Client: The target is a DUF1667 domain-containing protein, possibly just one domain of it. Where does my 63-residue minibinder sit on it?

Target sequence: MKKTHNYTCINCPLSCSLELTEEDGEVLEVRGADCKVGQKYAVEEFRNPRRTVSTTVRVQGGVLPLLPVVSAAPIPKALVREAVRTLAAVTVEAPVADGQVIYPDILGTGVDIIASRRLEAGVSG

Starting binder: MSPELEKAAKELARLMKELTAVMGKDPKKEAELKAKVDAAAEKYVKLGGNKPEEFAEVMLAMN

The two are predicted to dock like this:
Amino acid sequence: MKKTHNYTCINCPLSCSLELTEEDGEVLEVRGADCKVGQKYAVEEFRNPRRTVSTTVRVQGGVLPLLPVVSAAPIPKALVREAVRTLAAVTVEAPVADGQVIYPDILGTGVDIIASRRLEAGVSG
Amino acid sequence: MSPELEKAAKELARLMKELTAVMGKDPKKEAELKAKVDAAAEKYVKLGGNKPEEFAEVMLAMN
């Protein structure tokens, strides 16, 4: 049974919309790409799906006790659960700069987890 | 977890998942969702939310 997946190529300014058709995990066709780079991109994304990770980490001494964080790039989808649980054990001290690296090289992916906002130091309580 | 706190955690998690889905695709929606995430995070904290391990399980359970 054939299934269709849609991707946007990131390798050139054209940002081609790509349509990958597969059956039982076998790539049959990639449409919408004007170049081999876009076709290869769609196949690689299908075979090795990646997701941006977002969660919160604990903050000490900040105006809020939690800080939203995000992965600087998508990471392998299979690692997302473990990444979120790893970050749940992380505590950072305020103040936190916007974009500050909170956890470098999450799970050996080469991707850093960064603050998605700044958070000022404060005494609450 | 109280029912009110659980509801706030689920709403925050839902908004963070929505933000992740549009990041890099729709700058207007991204900005709108970031503001909603900030507001939901403040509400979650106001209701007593302070344990990231609990929030992590909410994020994971909501797929």
């Amino acid at each position: 049974m054939k299934k269709t997946h849609n991707y946007t190529c990131i390798n050139c300014p054209l940002s081609c919309s790509l349509e990958l058709t597969e059956e039982d995990g076998e790539v049959l066709e990639v449409r919408g790409a004007d170049c081999k780079v876009g076709q290869k991109y769609a196949v690689e994304e299908f075979r090795n799906p990646r997701r941006t990770v977002s969660t919160t980490v604990r903050v000490q001494g900040g105006v809020l006790p939690l800080l939203p964080v995000v992965s600087a790039a998508p990471i392998p989808k299979a690692l997302v659960r473990e990444a979120v649980r790893t970050l749940a054990a992380v505590t950072v001290e305020a103040p936190v700069a916007d974009g500050q690296v909170i956890y470098p090289d999450i799970l050996g992916t080469g991707v850093d987890i960064i603050a998605s906002r700044r958070l000022e130091a404060g005494v609450s309580g | 977890m109280s029912p009110e706190l659980e509801k706030a955690a689920k709403e925050l998690a839902r908004l963070m998942k929505e933000l992740t889905a549009v990041m890099g695709k729709d700058p207007k929606k991204e900005a709108e969702l970031k503001a909603k995430v900030d507001a939901a995070a403040e509400k979650y904290v106001k209701l007593g939310g302070n344990k990231p391990e609990e929030f992590a399980e909410v994020m994971l359970a909501m797929n």

Consultant: Across the strands carrying target T56 and L66, and against the helix carrying R85. All structures and binding effects here are computed, not measured.

In the binder's first helix, M16 rests on target S54, T55 and T56, and T20 on target T52. In the second, Y44 and V45 meet target L66 and P65. In the third, P52, F55 and L60 provide packing, while E53 and E57 form salt bridges with target R58 and R85. Each candidate adds mutations to the best binder so far, the parent.

Client: What happens with P52→R, E57→K and L60→A?

Consultant: Computed binding drops sharply, and no reliable pose emerges. Two positive side chains probably clash electrostatically with target R58 and R85, while alanine cannot fill leucine's place against the target helix.

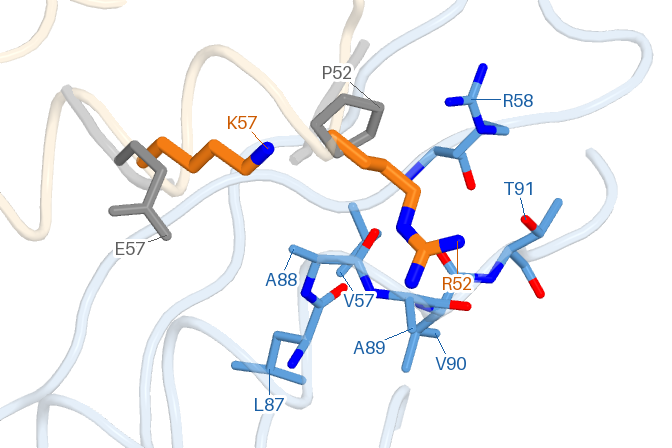
P52→R and E57→K overlaid on the parent's pose near target R58 and A88, with old side chains gray, new ones orange and target residues blue. Here and below, any dashes link polar atoms that lie close in one sampled model; the text counts only contacts that most of the models share.

Client: And K51→Y, E53→W and A56→F?

Consultant: This candidate scores far below the parent and cannot be placed with confidence. Tryptophan cannot keep the salt bridge to target R58, and phenylalanine may be too large where binder A56 grazes target T55, V84 and A88.

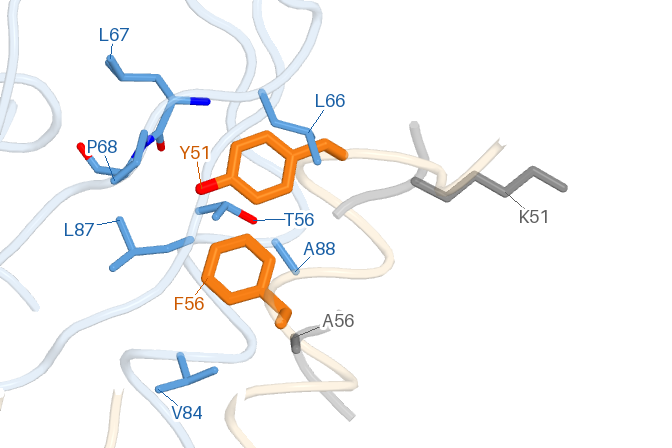
A56→F and K51→Y overlaid on the parent's pose near target T56, L66 and V84.

Client: What about E42→P, P52→T and E53→D?

Consultant: It is predicted to bind better and becomes the parent. Binder P42 settles against target L64, which glutamate only brushed. Binder T52 packs against target T56, V57, R58 and A88 and hydrogen-bonds to the A88 backbone. These gains may outweigh the shorter D53 losing the bridge to target R58.

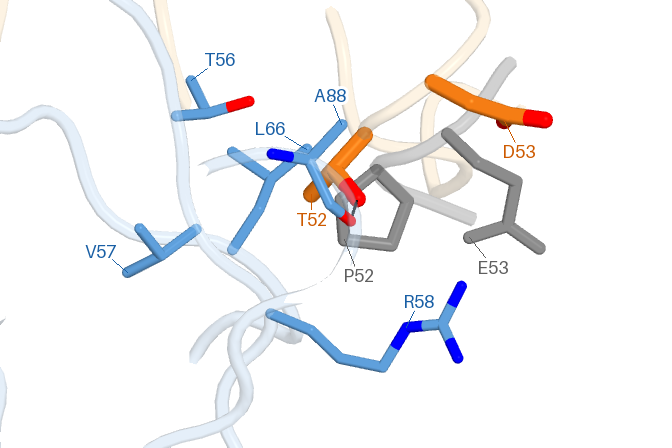
P52→T and E53→D beside target T56, R58 and A88.

Client: Then K17→F, A41→L and T52→P?

Consultant: The modelled interface improves greatly, and all three carry forward. Binder L41 reaches target L64 and P68, a nonpolar patch that alanine hardly used. The restored P52 gives up the hydrogen bond but regains target L66, and F17 has no lasting target contact. Leucine is a plausible driver, although it is not tested alone and binder V37, D38 and P42 lose some packing.

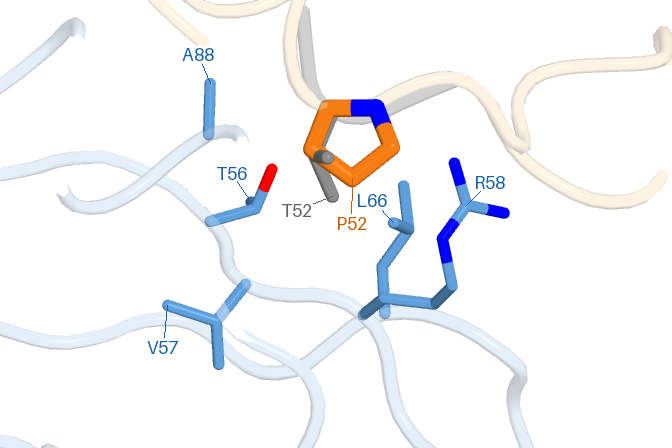
T52→P beside target R58, L66 and A88.

Client: How do M16→P, K28→E and D53→G fare?

Consultant: They score far below the parent, with no dependable pose. Binder M16 covered target S54, T55, T56 and P68, whereas K28 and D53 offered little or no contact. Proline removes that long side chain, and both proline and glycine may destabilize their helices.

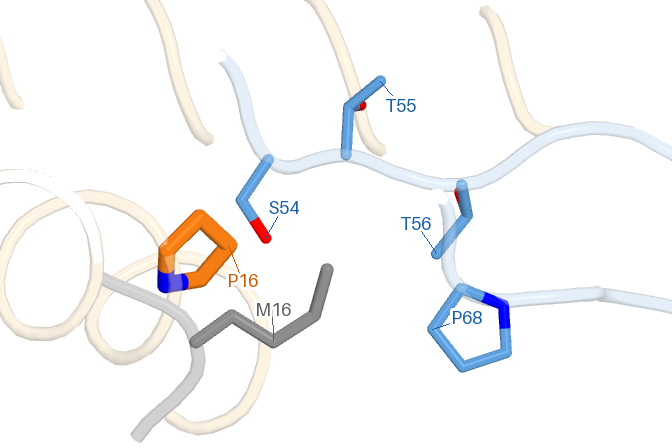
M16→P beside target S54, T55, T56 and P68.

Client: What of D38→N, A56→T and L60→F?

Consultant: Computed binding goes down steeply. Neutral N38 still touches target R117 but loses aspartate's salt bridge. Binder T56 now presses on target V84, and F60 adds target R85 to leucine's contacts. The lost charge or crowding against the target helix could be responsible.

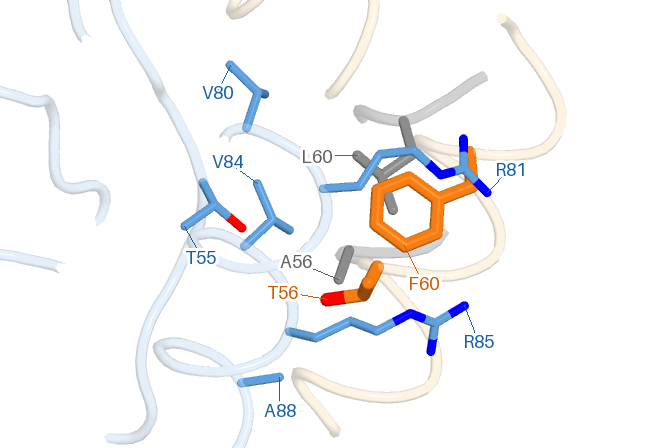
L60→F and A56→T beside target R81, V84 and R85.

Client: And V37→L, G49→M and N50→L?

Consultant: That candidate is predicted to bind worse. In the binder's loop, M49 gains packing on target P65 and L66, but L50 loses the backbone hydrogen bond with target R58 and finds no replacement. Binder L37 slips off target P68, and P52 off target L66. The losses seem to outweigh the new contacts.

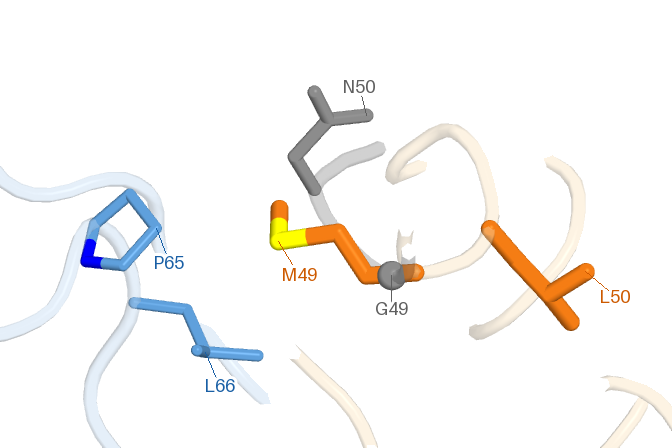
G49→M and N50→L beside target P65 and L66.

Client: What do T20→F, D38→E and L60→F do?

Consultant: The modelled interface deteriorates badly. Binder E38 keeps the bridge to target R117, and F60 still meets target R81 and V84. The clearest loss is at F20, which leaves target T52, perhaps because a ring fits poorly in threonine's place.

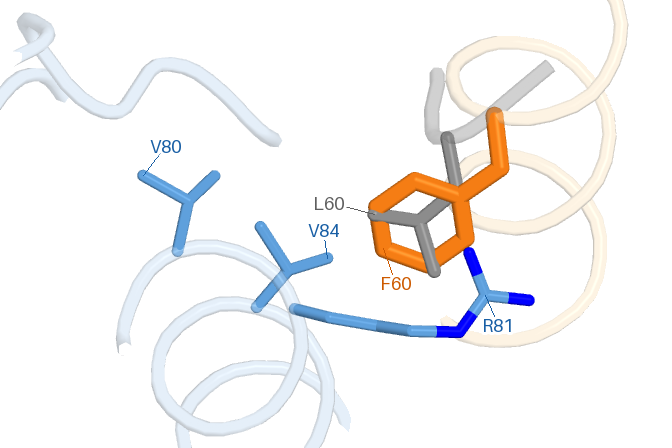
L60→F beside target V80, R81 and V84.

Client: How about T20→L, P42→I and G49→Y?

Consultant: It scores far below the parent. Binder L20 keeps target T52 and adds S54, I42 meets target L64, and Y49 lies on target L66. However, binder V45 loses target L64 and N50 loses its hydrogen bond with target R58. Replacing the flexible glycine may distort the loop.

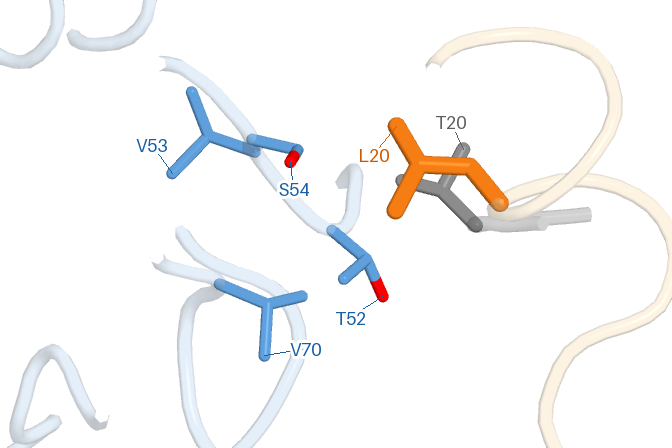
T20→L beside target T52 and S54.

Client: And T20→Y, F55→V and M59→L?

Consultant: Predicted binding is much worse. Binder Y20 shifts from target T52 to V70. V55 loses phenylalanine's hold on target T55 and T56, and L59 keeps target S54 but not T55. The shorter side chains probably leave this strand poorly covered.

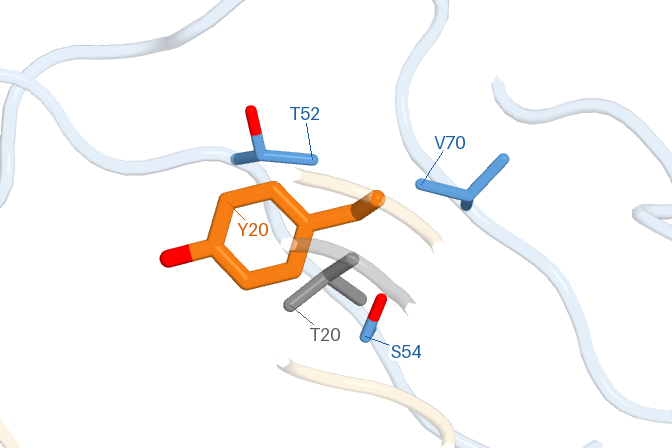
T20→Y beside target T52, S54 and V70.

Client: What comes of K34→V, L41→F and A56→L?

Consultant: Computed binding falls a long way, leaving no trustworthy pose. Binder K34 only skimmed target S116, so I suspect the enlargements: F41 may overfill leucine's spot on target L64 and P68, and L56 may crowd target V84.

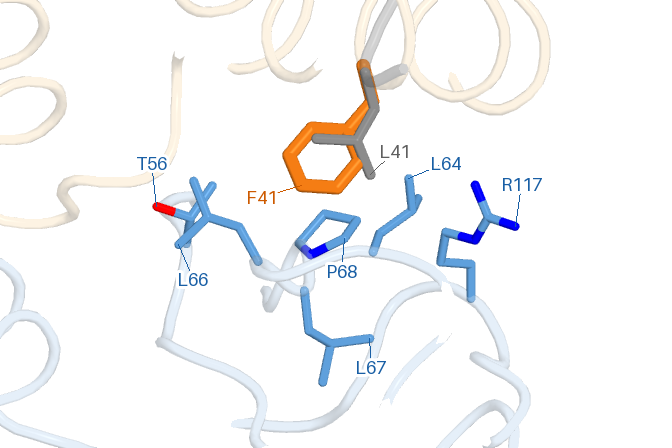
L41→F beside target L64 and P68.

Client: What about T20→E with N63→Q?

Consultant: The pair scores below the parent. Binder E20 keeps target T52 and adds a hydrogen bond to S54, while the binder's last residue just grazes target V80 either way. These contacts do not explain the decline.

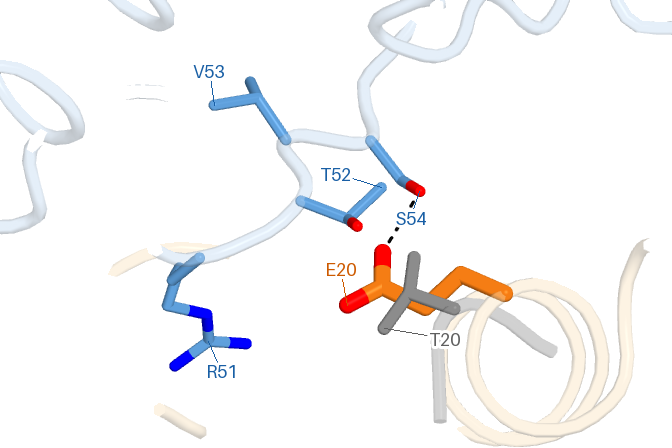
T20→E beside target T52 and S54.

Client: And P52→I, D53→Q and F55→N?

Consultant: It is predicted to bind far worse, and its placement is uncertain. Binder P52 sat among target R58, L66 and A88, with D53 at the margin and F55 over target T55 and T56. Trading both rings for a branched side chain and a small polar one plausibly unseats the third helix.

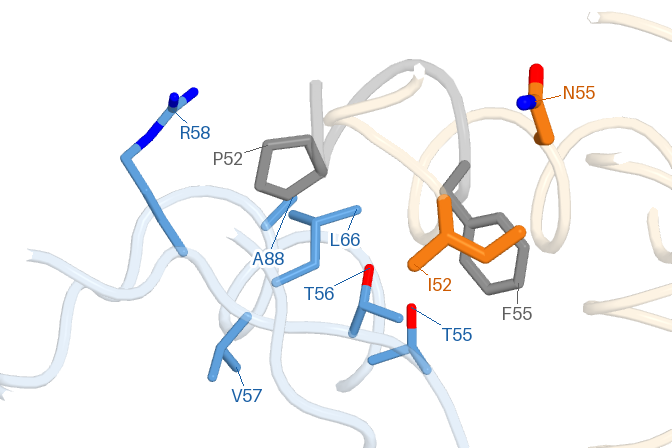
P52→I and F55→N overlaid on the parent's pose near target T55, T56 and R58.

Client: How does N50→I with N63→Q compare?

Consultant: Computed binding goes up, making this the parent. Binder I50 exchanges the backbone hydrogen bond with target R58 for nonpolar packing on P65, while Q63 has no persistent contact. Isoleucine against the proline ring is the likelier cause, though the mutations are not separated.

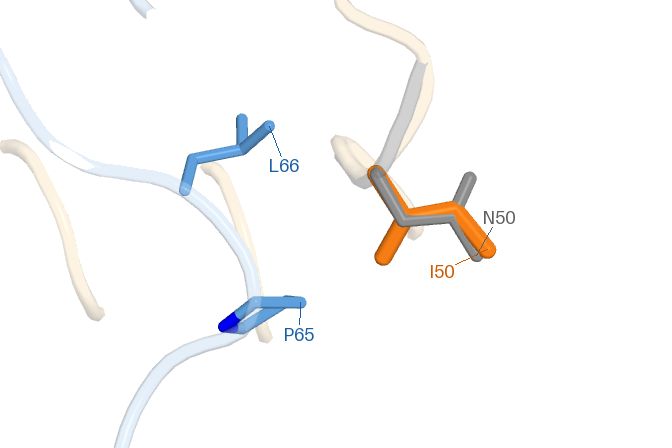
N50→I beside target P65 and L66.

Client: Then T20→E, K34→R and I50→N?

Consultant: The modelled interface deteriorates markedly, although E20 hydrogen-bonds to target S54 and R34 to the backbone of target S116. Binder N50 only brushes target P65, and M59 loses target T55. The new polar bonds apparently do not compensate.

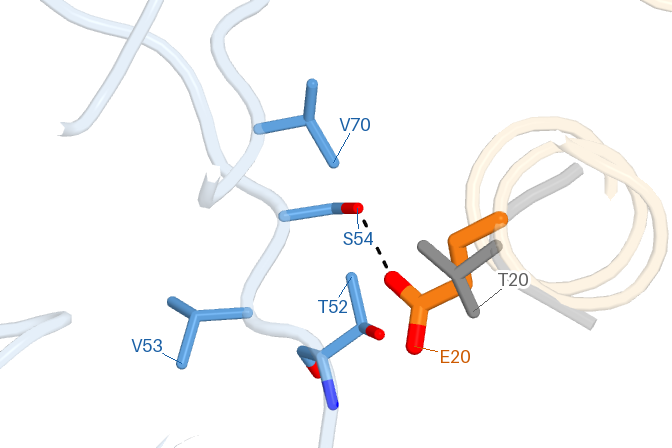
T20→E beside target T52, S54 and V70.

Client: And T20→E with P42→E?

Consultant: This scores far below the parent. Binder E20 again bonds to target S54, and E42 packs more closely on target L64 than proline did, so the contacts offer no clear cause. Partly shielding carboxylates from water may be costly.

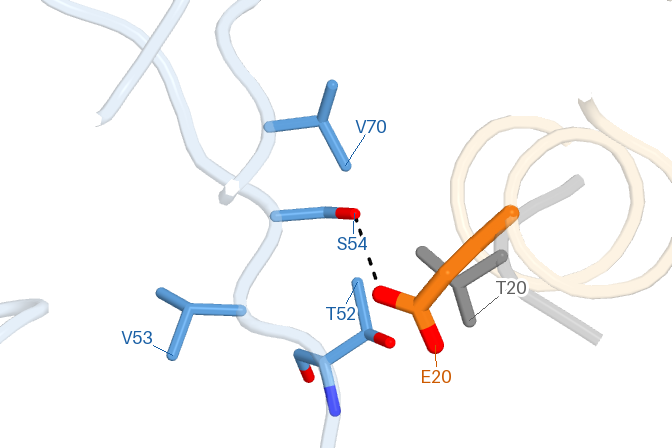
T20→E beside target T52, V53 and S54.

Client: What about L5→A, I50→N and D53→E?

Consultant: Computed binding is about unchanged, and the parent stays. Binder position 5 makes no steady contact, N50 holds target P65 this time, and E53 restores the bridge to target R58. Asparagine is thus tolerated here, possibly helped by that bridge.

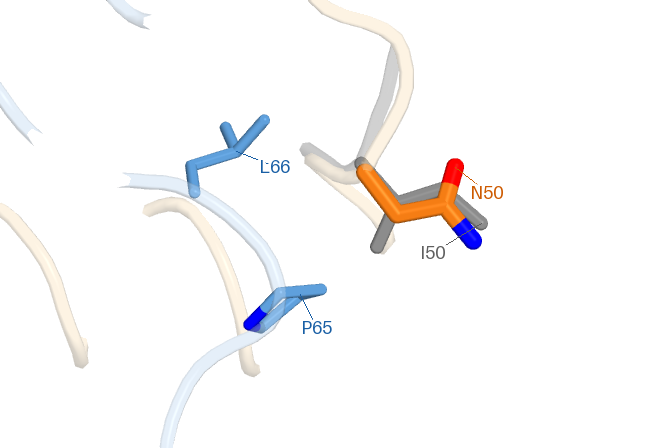
I50→N beside target P65 and L66.

Client: How do D38→W and E57→D fare?

Consultant: The candidate is predicted to bind worse. Binder W38 spreads over target L64, L67, P68, R117 and L119 but forfeits the R117 salt bridge, while D57 keeps its bridge to target R85. Binder I50 loses target P65 and M59 loses target T55, suggesting that the extra packing comes at a cost elsewhere.

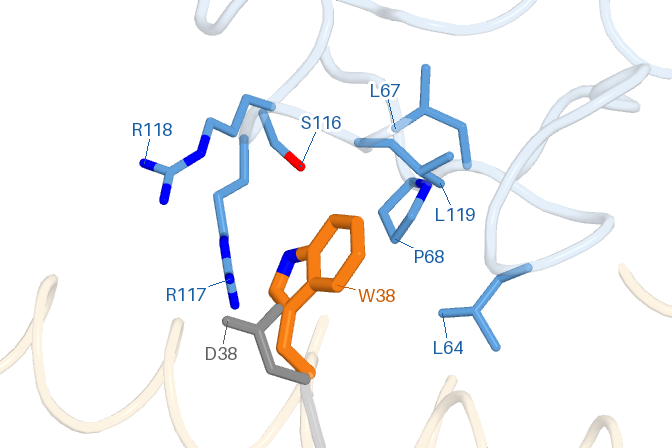
D38→W beside target L64, P68, R117 and L119.

Client: And T20→E, L33→V and I50→N?

Consultant: Computed binding goes down. Binder E20 gains a salt bridge to target R51 and hydrogen bonds to S54, and position 33 stays off the interface. N50 swaps target P65 for the backbone bond with R58, and M59 again loses target T55. That lost packing may matter more than the polar gains.

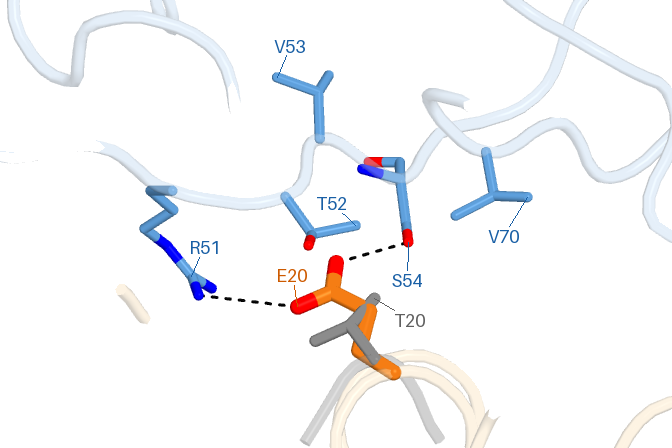
T20→E beside target R51, T52 and S54.

Client: Which design is best overall?

Consultant: The parent carrying K17→F, A41→L, E42→P, N50→I, E53→D and N63→Q, which is predicted to bind far better than the start and has a confidently modelled interface.

Final binder: MSPELEKAAKELARLMFELTAVMGKDPKKEAELKAKVDAALPKYVKLGGIKPDEFAEVMLAMQ

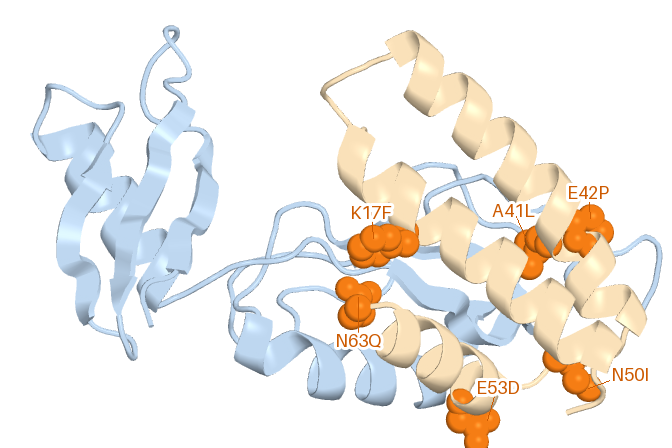
The final complex, with the target pale blue, the binder pale orange and side chains that differ from the start as orange spheres.

Client: So what does this target want from a binder?

Consultant: The predictions favor well-fitted nonpolar side chains flanked by acidic ones. Long or aromatic binder residues M16, F55 and M59 cover the target strand from S54 to T56, with M23 on target V70. Binder L41, Y44, V45 and I50 cover target L64, P65, L66 and P68. Compact P52 sits among target R58, L66 and A88, and L60 lies against the target helix. Binder D38 and E57 pair with target R117 and R85.

They also favor keeping binder T20, G49 and A56 small, since every candidate enlarging one scores lower, even with added contacts. They disfavor proline at binder position 16, shrinking F55, aromatic rings at 38, 41 or 60, and positive charges facing the target's arginines. Because the mutations come in groups, each of these preferences remains an inference.